User: The target is the peptidoglycan-binding protein from Nonomuraea turkmeniaca.

Target sequence: MPVLEVGDDCYDVKTLRANLFARGGLNEKVYGGAVGLRSWLESTKYDAALREDVMAFQRRMNLADDGVVGAKTWPALLRVP

Starting nanobody, numbered sequentially: QVQLVESGGGLVQPGGSLRLSCVDSRSISSPLTMNWYRQAPGKERELVAALNSGGGTDYADSVKGRFTISRDNAKNTVYLQMRDLKPEDTAVYYCNLILGAFVPDEPWGQGTQVTVSS

Predicted starting complex, target first:
């Protein structure tokens, strides 16, 4: 899996977003409903808002909250609860 | 710390218009989702409108076509434009920001009263 951080613009950012949605409990309301979720999931940009959400996830998983999705964060995202 | 300030409410006649504003005192906000809720006396708080960071919106059926949620990024302000107001729109209106799926919920503000009466 690639290393992702703020400023990246690539297809793997969509994979990150999809996994964050799943780890957050598939809750469409967080994204403003089904239409809002769809547009959010289609973004390839690792923007500042995404970084803050990744950092919060990292803290929840007792990882370094550096906003960098690498070798420790990817397994936490992909792990079944 | 985090403080949302709602304004723009008031007394208006049926058929009238109001624009509500919500200002985030942090001025740093890149929220995941911006919401307007309302609560009428004796009722549960209900979602009225939502706007996500990607521009997607959703509305309660009772307000579709009459209310529009929008954002002015330069002013860090979220708006609710209300048109064709009806007595059943009378409520305290609250804005709410969701900063991220894993970020703790923000506390509610005081809200702004909208009263639609002849």
């Amino acid at each position: 899996m690639p290393v992702l951080e703020v400023g990246d613009d690539c297809y793997d950012v969509k994979t990150l977003r999809a996994n964050l949605f799943a780890r957050g409990g598939l809750n469409e309301k967080v994204y403003g409903g089904a239409v809002g979720l769809r547009s959010w999931l289609e973004s390839t940009k690792y923007d500042a808002a995404l970084r803050e959400d990744v950092m919060a996830f990292q803290r929840r998983m007792n990882l370094a909250d550096d906003g960098v999705v690498g070798a420790k964060t990817w397994p936490a995202l992909l792990r079944v609860p | 710390q985090v403080q949302l300030v709602e304004s723009g409410g008031g007394l208006v006649q049926p058929g009238g218009s109001l624009r509500l504003s919500c200002v985030d005192s942090r001025s740093i906000s890149s929220p995941l989702t911006m919401n307007w809720y309302r609560q009428a006396p004796g009722k549960e708080r209900e979602l009225v409108a939502a706007l996500n960071s990607g521009g997607g919106t959703d509305y309660a059926d009772s307000v579709k076509g009459r209310f529009t949620i929008s954002r002015d990024n330069a002013k860090n302000t979220v708006y609710l434009q209300m048109r064709d107001l009806k007595p059943e729109d009378t409520a305290v209106y609250y804005c709410n920001l969701i900063l991220g799926a894993f970020v703790p919920d923000e506390p509610w503000g005081q809200g702004t009263q909208v009263t639609v009466s002849s």

Model: All structures and changes in binding here are predictions, not measurements.

User: Is the nanobody's T57H/F102N variant predicted to strengthen or weaken binding?

Model: It is predicted to weaken it greatly. In the starting binder, F102 in CDR3 rests against target L20, R23, G24, A56, F57 and R60, and its backbone hydrogen-bonds to target D53. T57 in CDR2 only grazes target G32 and V35. The variant cannot be placed reliably. Losing the aromatic ring is the likelier cause, though this design does not separate the swaps.

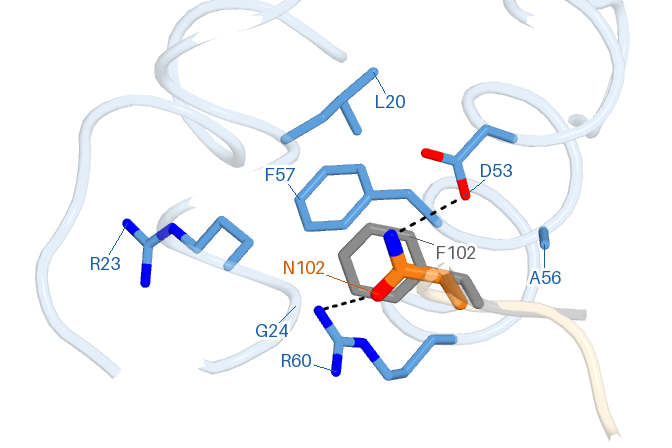
F102N beside target L20, R23, F57 and R60, with the old side chain gray, the new one orange and target residues blue. The close-ups each come from a single predicted structure, whose polar contacts are dashed; the description keeps to bonds found in a majority of the models.

User: If F102Q were the only difference from the starting design, would predicted binding remain the same?

Model: No, it would be expected to decrease, and the bound arrangement becomes uncertain. Flexible, polar glutamine is probably a poor substitute for a flat ring against target L20, F57 and the neighboring arginines.

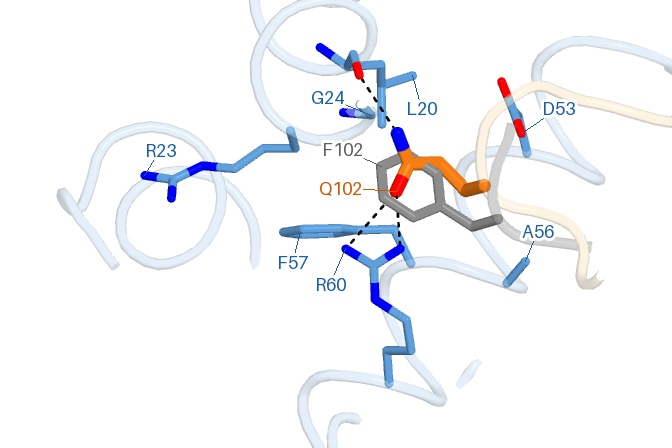
F102Q with target L20, R23, A56, F57 and R60.

User: Determine whether predicted binding rises after A101S/F102Y.

Model: No, it falls in the prediction. Both original CDR3 residues hydrogen-bond through their backbones to target D53, whereas the variant has no dependable placement. Each swap adds just a hydroxyl, so this patch may have little tolerance for extra bulk or polarity, but either could be responsible.

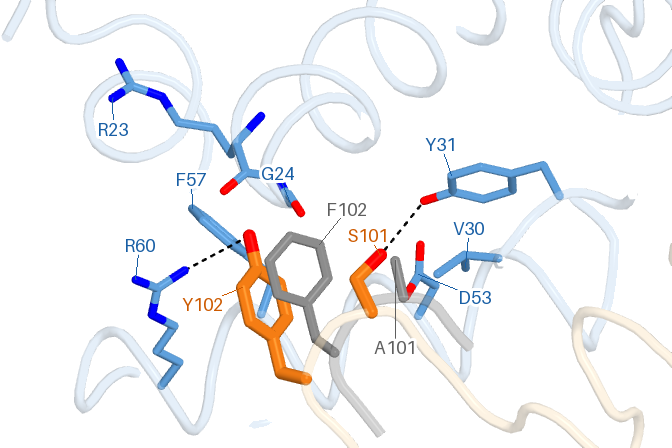
A101S/F102Y with target R23, V30, Y31, D53 and F57.

User: Is A101R predicted to strengthen or weaken binding?

Model: It is predicted to weaken it sharply. Binder A101 bonds to target D53 through its backbone, and with arginine no convincing complex emerges. Although arginine could in principle pair with that aspartate, its long side chain may not fit where the loop approaches so closely. The starting sequence remains the best design so far.

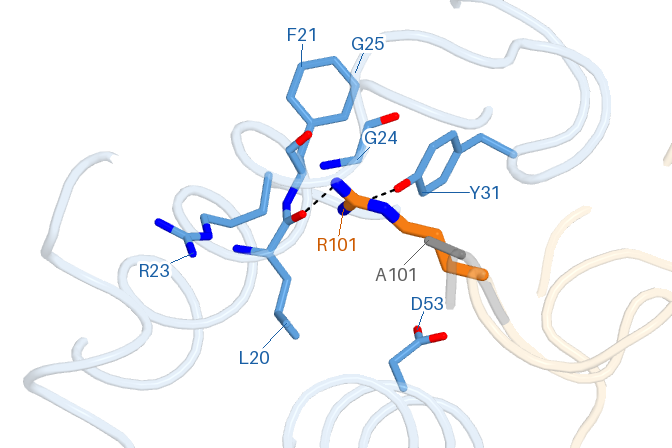
A101R with target L20, F21, R23, Y31 and D53.

User: With V103T as the only difference, would predicted binding stay the same?

Model: No, it would be expected to increase. V103 in CDR3 brushes target E52, D53 and A56, while threonine brushes only A56. Elsewhere, binder N52 trades packing against target G36 for W40, binder S53 gains a hydrogen bond to W40, and binder F102 touches target D53 in place of its backbone bond. Threonine may suit a largely exposed position, though its own contacts do not explain the gain. V103T is carried forward.

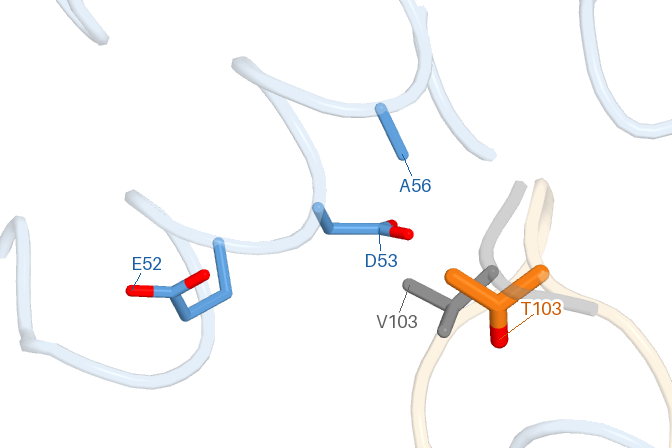
V103T with target E52, D53 and A56.

User: Does predicted binding rise when G54V/I98V is added?

Model: Yes, computed binding rises. G54 in CDR2 hardly reaches target W40, but valine lies against S39, W40 and S43. In CDR3, the shorter V98 keeps the contact with target V30. Binder F102 regains its backbone bond to target D53, while binder S53 loses its bond to W40. Added nonpolar contact around the tryptophan plausibly helps, though neither swap is tested alone. Both join the best design so far.

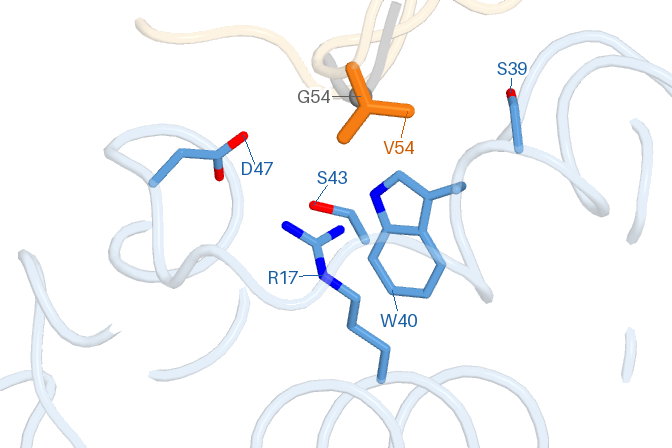
G54V with target S39, W40 and S43.

User: Should G100D/T103V strengthen or weaken predicted binding?

Model: Neither; predicted binding stays about the same. G100 in CDR3 skims target D53. Aspartate makes fuller contact with target D53 and A56 but brings negative charges together, and valine at binder position 103 loses the light touch on A56. Binder T33 gains a bond to the target G32 backbone, while binder F102 loses its bond to D53. Gains and costs may cancel, and neither swap is kept.

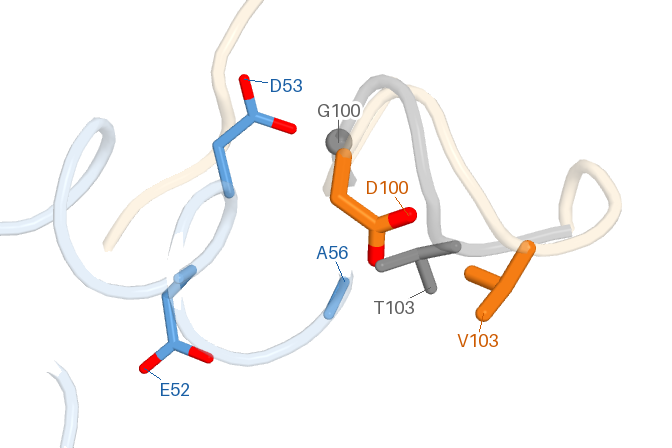
G100D/T103V with target E52, D53 and A56.

User: If P31A/G56Y were the only difference from the best design so far, would predicted binding remain the same?

Model: Yes, it is expected to remain about the same. Position 31 in CDR1 only grazes target A49 with either residue. In CDR2, G56 lightly touches target G36 and S39, whereas tyrosine leans on V35 and G36. Binder N52 and S53 gain hydrogen bonds, but binder A50 and V54 lose contact with target G32 and S43, respectively. This looks like an even trade, and the swaps are not retained.

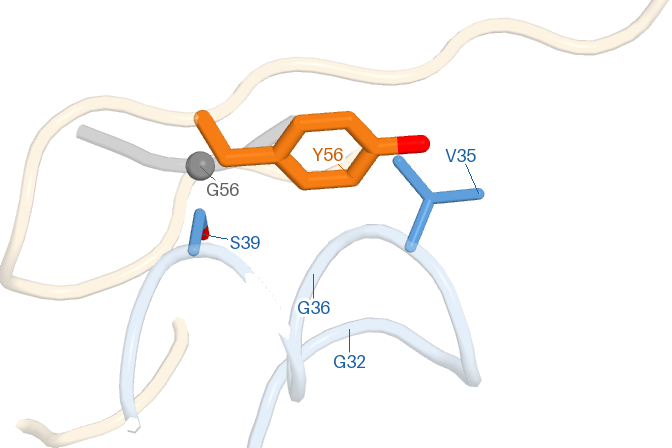
G56Y with target G32, V35, G36 and S39.

User: Determine whether computed binding rises after V54H/F102R.

Model: No, it is predicted to fall steeply. The variant has no trustworthy placement to compare with binder V54 against target W40 and binder F102 against target L20 and F57. Arginine would bring positive charge near target R23 and R60, a plausible penalty, although the bulkier histidine may contribute.

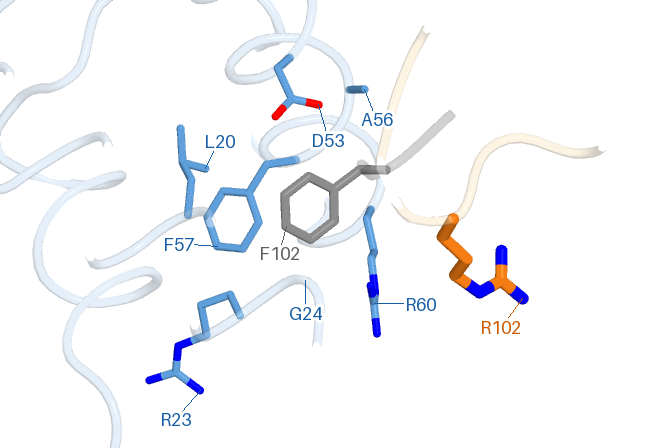
F102R laid onto the earlier design's pose, with target L20, R23, F57 and R60.

User: Is T33Y predicted to strengthen or weaken binding?

Model: It is predicted to weaken it greatly. T33 in CDR1 hydrogen-bonds to the backbone of target V30. Tyrosine lies against target V30, Y31 and G32 but gives up that bond, and binder F102 also loses its backbone bond to target D53. Added surface apparently cannot replace a small side chain placed to bond with the target backbone.

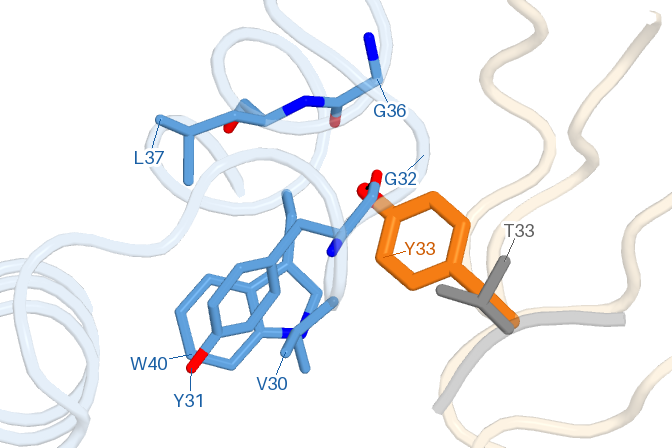
T33Y with target V30, Y31 and G32.

User: Would predicted binding remain the same with only L32Y/F102E changed?

Model: No, a large decrease is predicted. L32 in CDR1 nestles against target V30, Y31 and W40, and binder F102 covers the patch around target L20 and F57. Where the variant would sit is unclear. Tyrosine may crowd the first site, and glutamate may be costly to bury in the second despite nearby arginines.

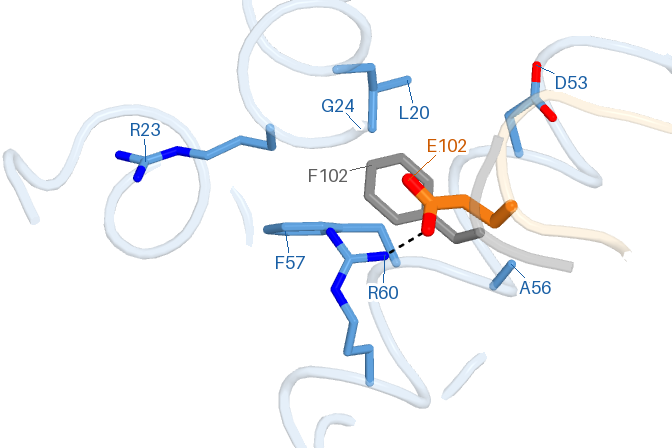
F102E with target L20, R23, D53, F57 and R60.

User: Does predicted binding rise after T33Y/S53L?

Model: No, computed binding falls sharply, and no reliable complex is found. Binder T33 supplies the bond to the target V30 backbone, while S53 in CDR2 only skirts target W40, D47 and A49. T33Y alone already causes a large predicted loss, so leucine evidently fails to rescue it, but its own effect is unknown.

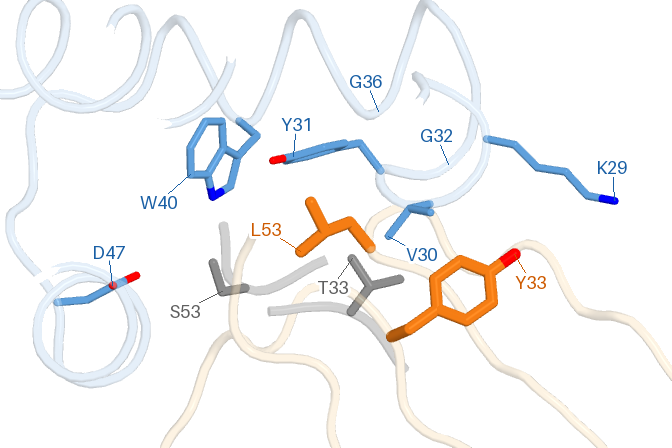
T33Y/S53L with target V30, Y31, W40 and D47.

User: Is N52D/S53G expected to strengthen or weaken binding?

Model: It is expected to weaken it severely. N52 in CDR2 hydrogen-bonds to the backbone of target Y31 and G36, whereas binder S53 makes only glancing contacts. The variant's position is unresolved. Aspartate lacks asparagine's ability to donate a side-chain hydrogen bond, which could explain the loss, though glycine may also loosen the loop.

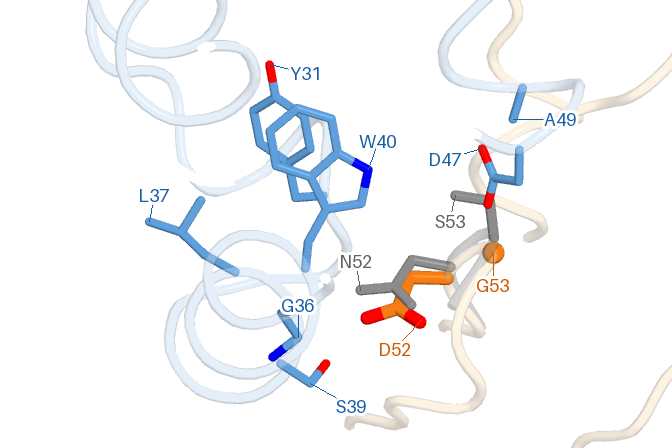
N52D/S53G laid onto the earlier design's pose, with target Y31, G36, S39 and W40.

User: If V54A/G100H were the only change, would predicted binding hold steady?

Model: Yes, it is predicted to stay about level. Alanine at binder position 54 keeps target W40 but lets go of S39 and S43. Histidine rests on target D53 and A56, where glycine hardly reached D53. Binder S53 and D58 gain contacts, while binder V98 loses target V30 and binder F102 loses its backbone bond. These changes may offset one another, and the best design so far is unchanged.

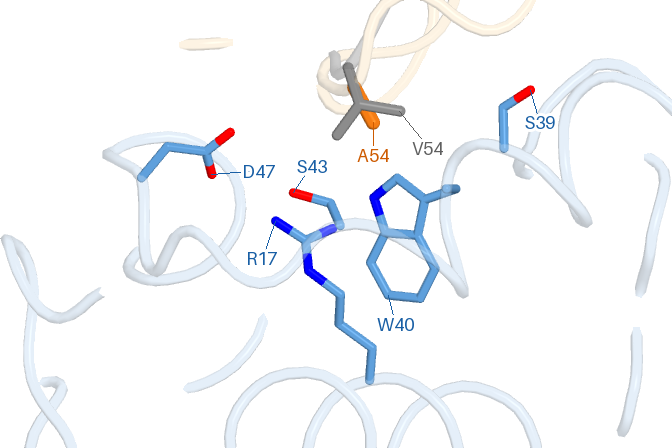
V54A with target S39, W40 and S43.

User: Determine whether predicted binding rises after L32N/D58N.

Model: Yes, it rises in the prediction. Like leucine, asparagine at binder position 32 sits against target V30 and Y31, but it hydrogen-bonds to W40, which leucine simply touched, and to D53. In CDR2, D58 only brushes the target's G32 to A34 stretch, whereas N58 bonds to the G32 backbone. Binder T33 also gains a bond there, and binder A101 meets target V30, although binder A50 loses its G32 contact. Better matched polar groups probably help, but the credit cannot be divided. Both swaps are carried forward.

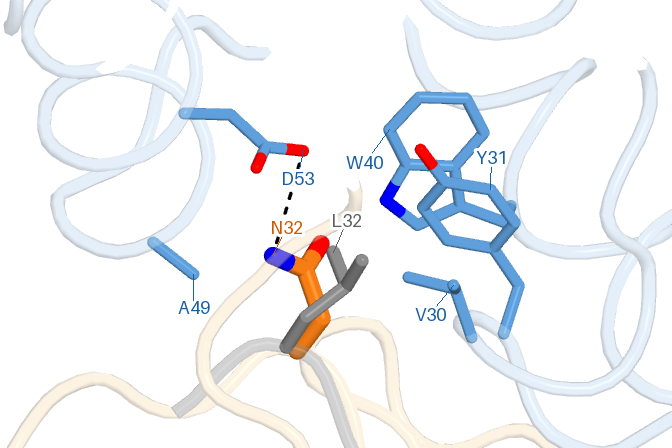
L32N with target V30, Y31, W40 and D53.

User: Is F102S predicted to strengthen or weaken this design's binding?

Model: It is predicted to weaken it. Binder F102 spans target L20, R23, G24, A56, F57 and R60, while serine makes no lasting contact. Binder N32 also loses its bond to target W40, and binder A101 leaves target V30. A new bond from binder S53 to target D47 apparently cannot make up for the missing ring.

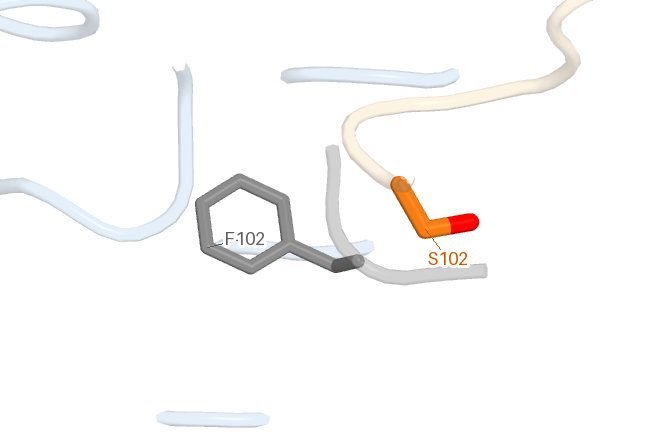
F102S, with the old binder laid onto the new pose.

User: If V54E/V98P were the only difference from the best design so far, would predicted binding remain the same?

Model: No, it would be expected to decrease, and the binder shifts. Its residue 54 leaves target S39 and W40 to hydrogen-bond with S43, T44 and K45, bringing glutamate near the like charge of target D9. Proline gives up valine's contact with target V30 and merely grazes A49. Despite new contacts elsewhere, binder N32 no longer rests on target V30 and Y31. Repulsion, lost packing or a reshaped CDR3 could each contribute.

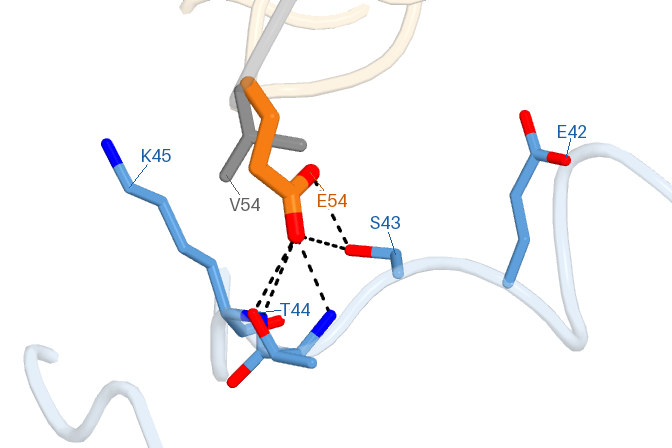
V54E with target E42, S43, T44 and K45, the old binder laid onto the new pose.

User: Does computed binding rise after N32H/F102T?

Model: No, it is predicted to fall greatly, with no credible bound arrangement. Histidine may not reproduce the bonds from binder N32 to target W40 and D53, and threonine is probably too small to cover the surface under binder F102. Their separate effects are unknown.

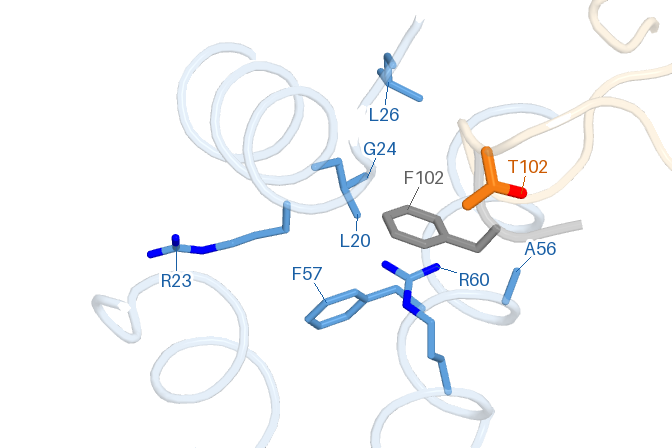
F102T with target L20, R23, A56, F57 and R60.

User: Which design is best overall, and what does this target want from a binder?

Model: The best carries L32N/G54V/D58N/I98V/V103T. It is predicted to bind far better than the start, with a confidently modelled interface.

Final sequence: QVQLVESGGGLVQPGGSLRLSCVDSRSISSPNTMNWYRQAPGKERELVAALNSVGGTNYADSVKGRFTISRDNAKNTVYLQMRDLKPEDTAVYYCNLVLGAFTPDEPWGQGTQVTVSS

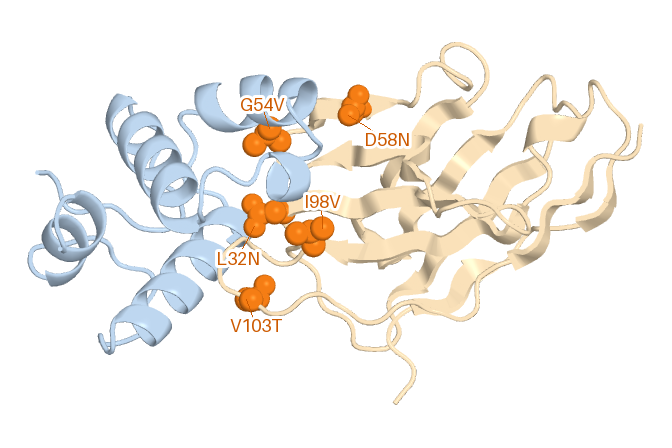
The final complex, with the target pale blue, the binder pale orange and side chains that differ from the start as orange spheres.

The predictions favor phenylalanine at binder position 102, against the helical surface formed by target L20, R23, G24, A56, F57 and R60. Every design replacing it fares worse, although only glutamine and serine are tested alone. Beside it, they favor a small A101, whose backbone bonds to target D53.

They also favor compact, neutral hydrogen-bonding side chains on the binder: N32 for target W40 and D53, and T33, N52 and N58 for the target backbone at V30, Y31, G32 and G36. Modest nonpolar residues complete the interface, with binder V54 on target W40 and binder V98 on target V30, while threonine suits peripheral position 103.

The predictions argue against tyrosine at binder position 33 and arginine at 101. Less certainly, since they come in paired swaps, aspartate at 52, glutamate at 54 and proline at 98 are also worth avoiding. Designs with larger residues at 56 or 100 add contact without a predicted gain in binding.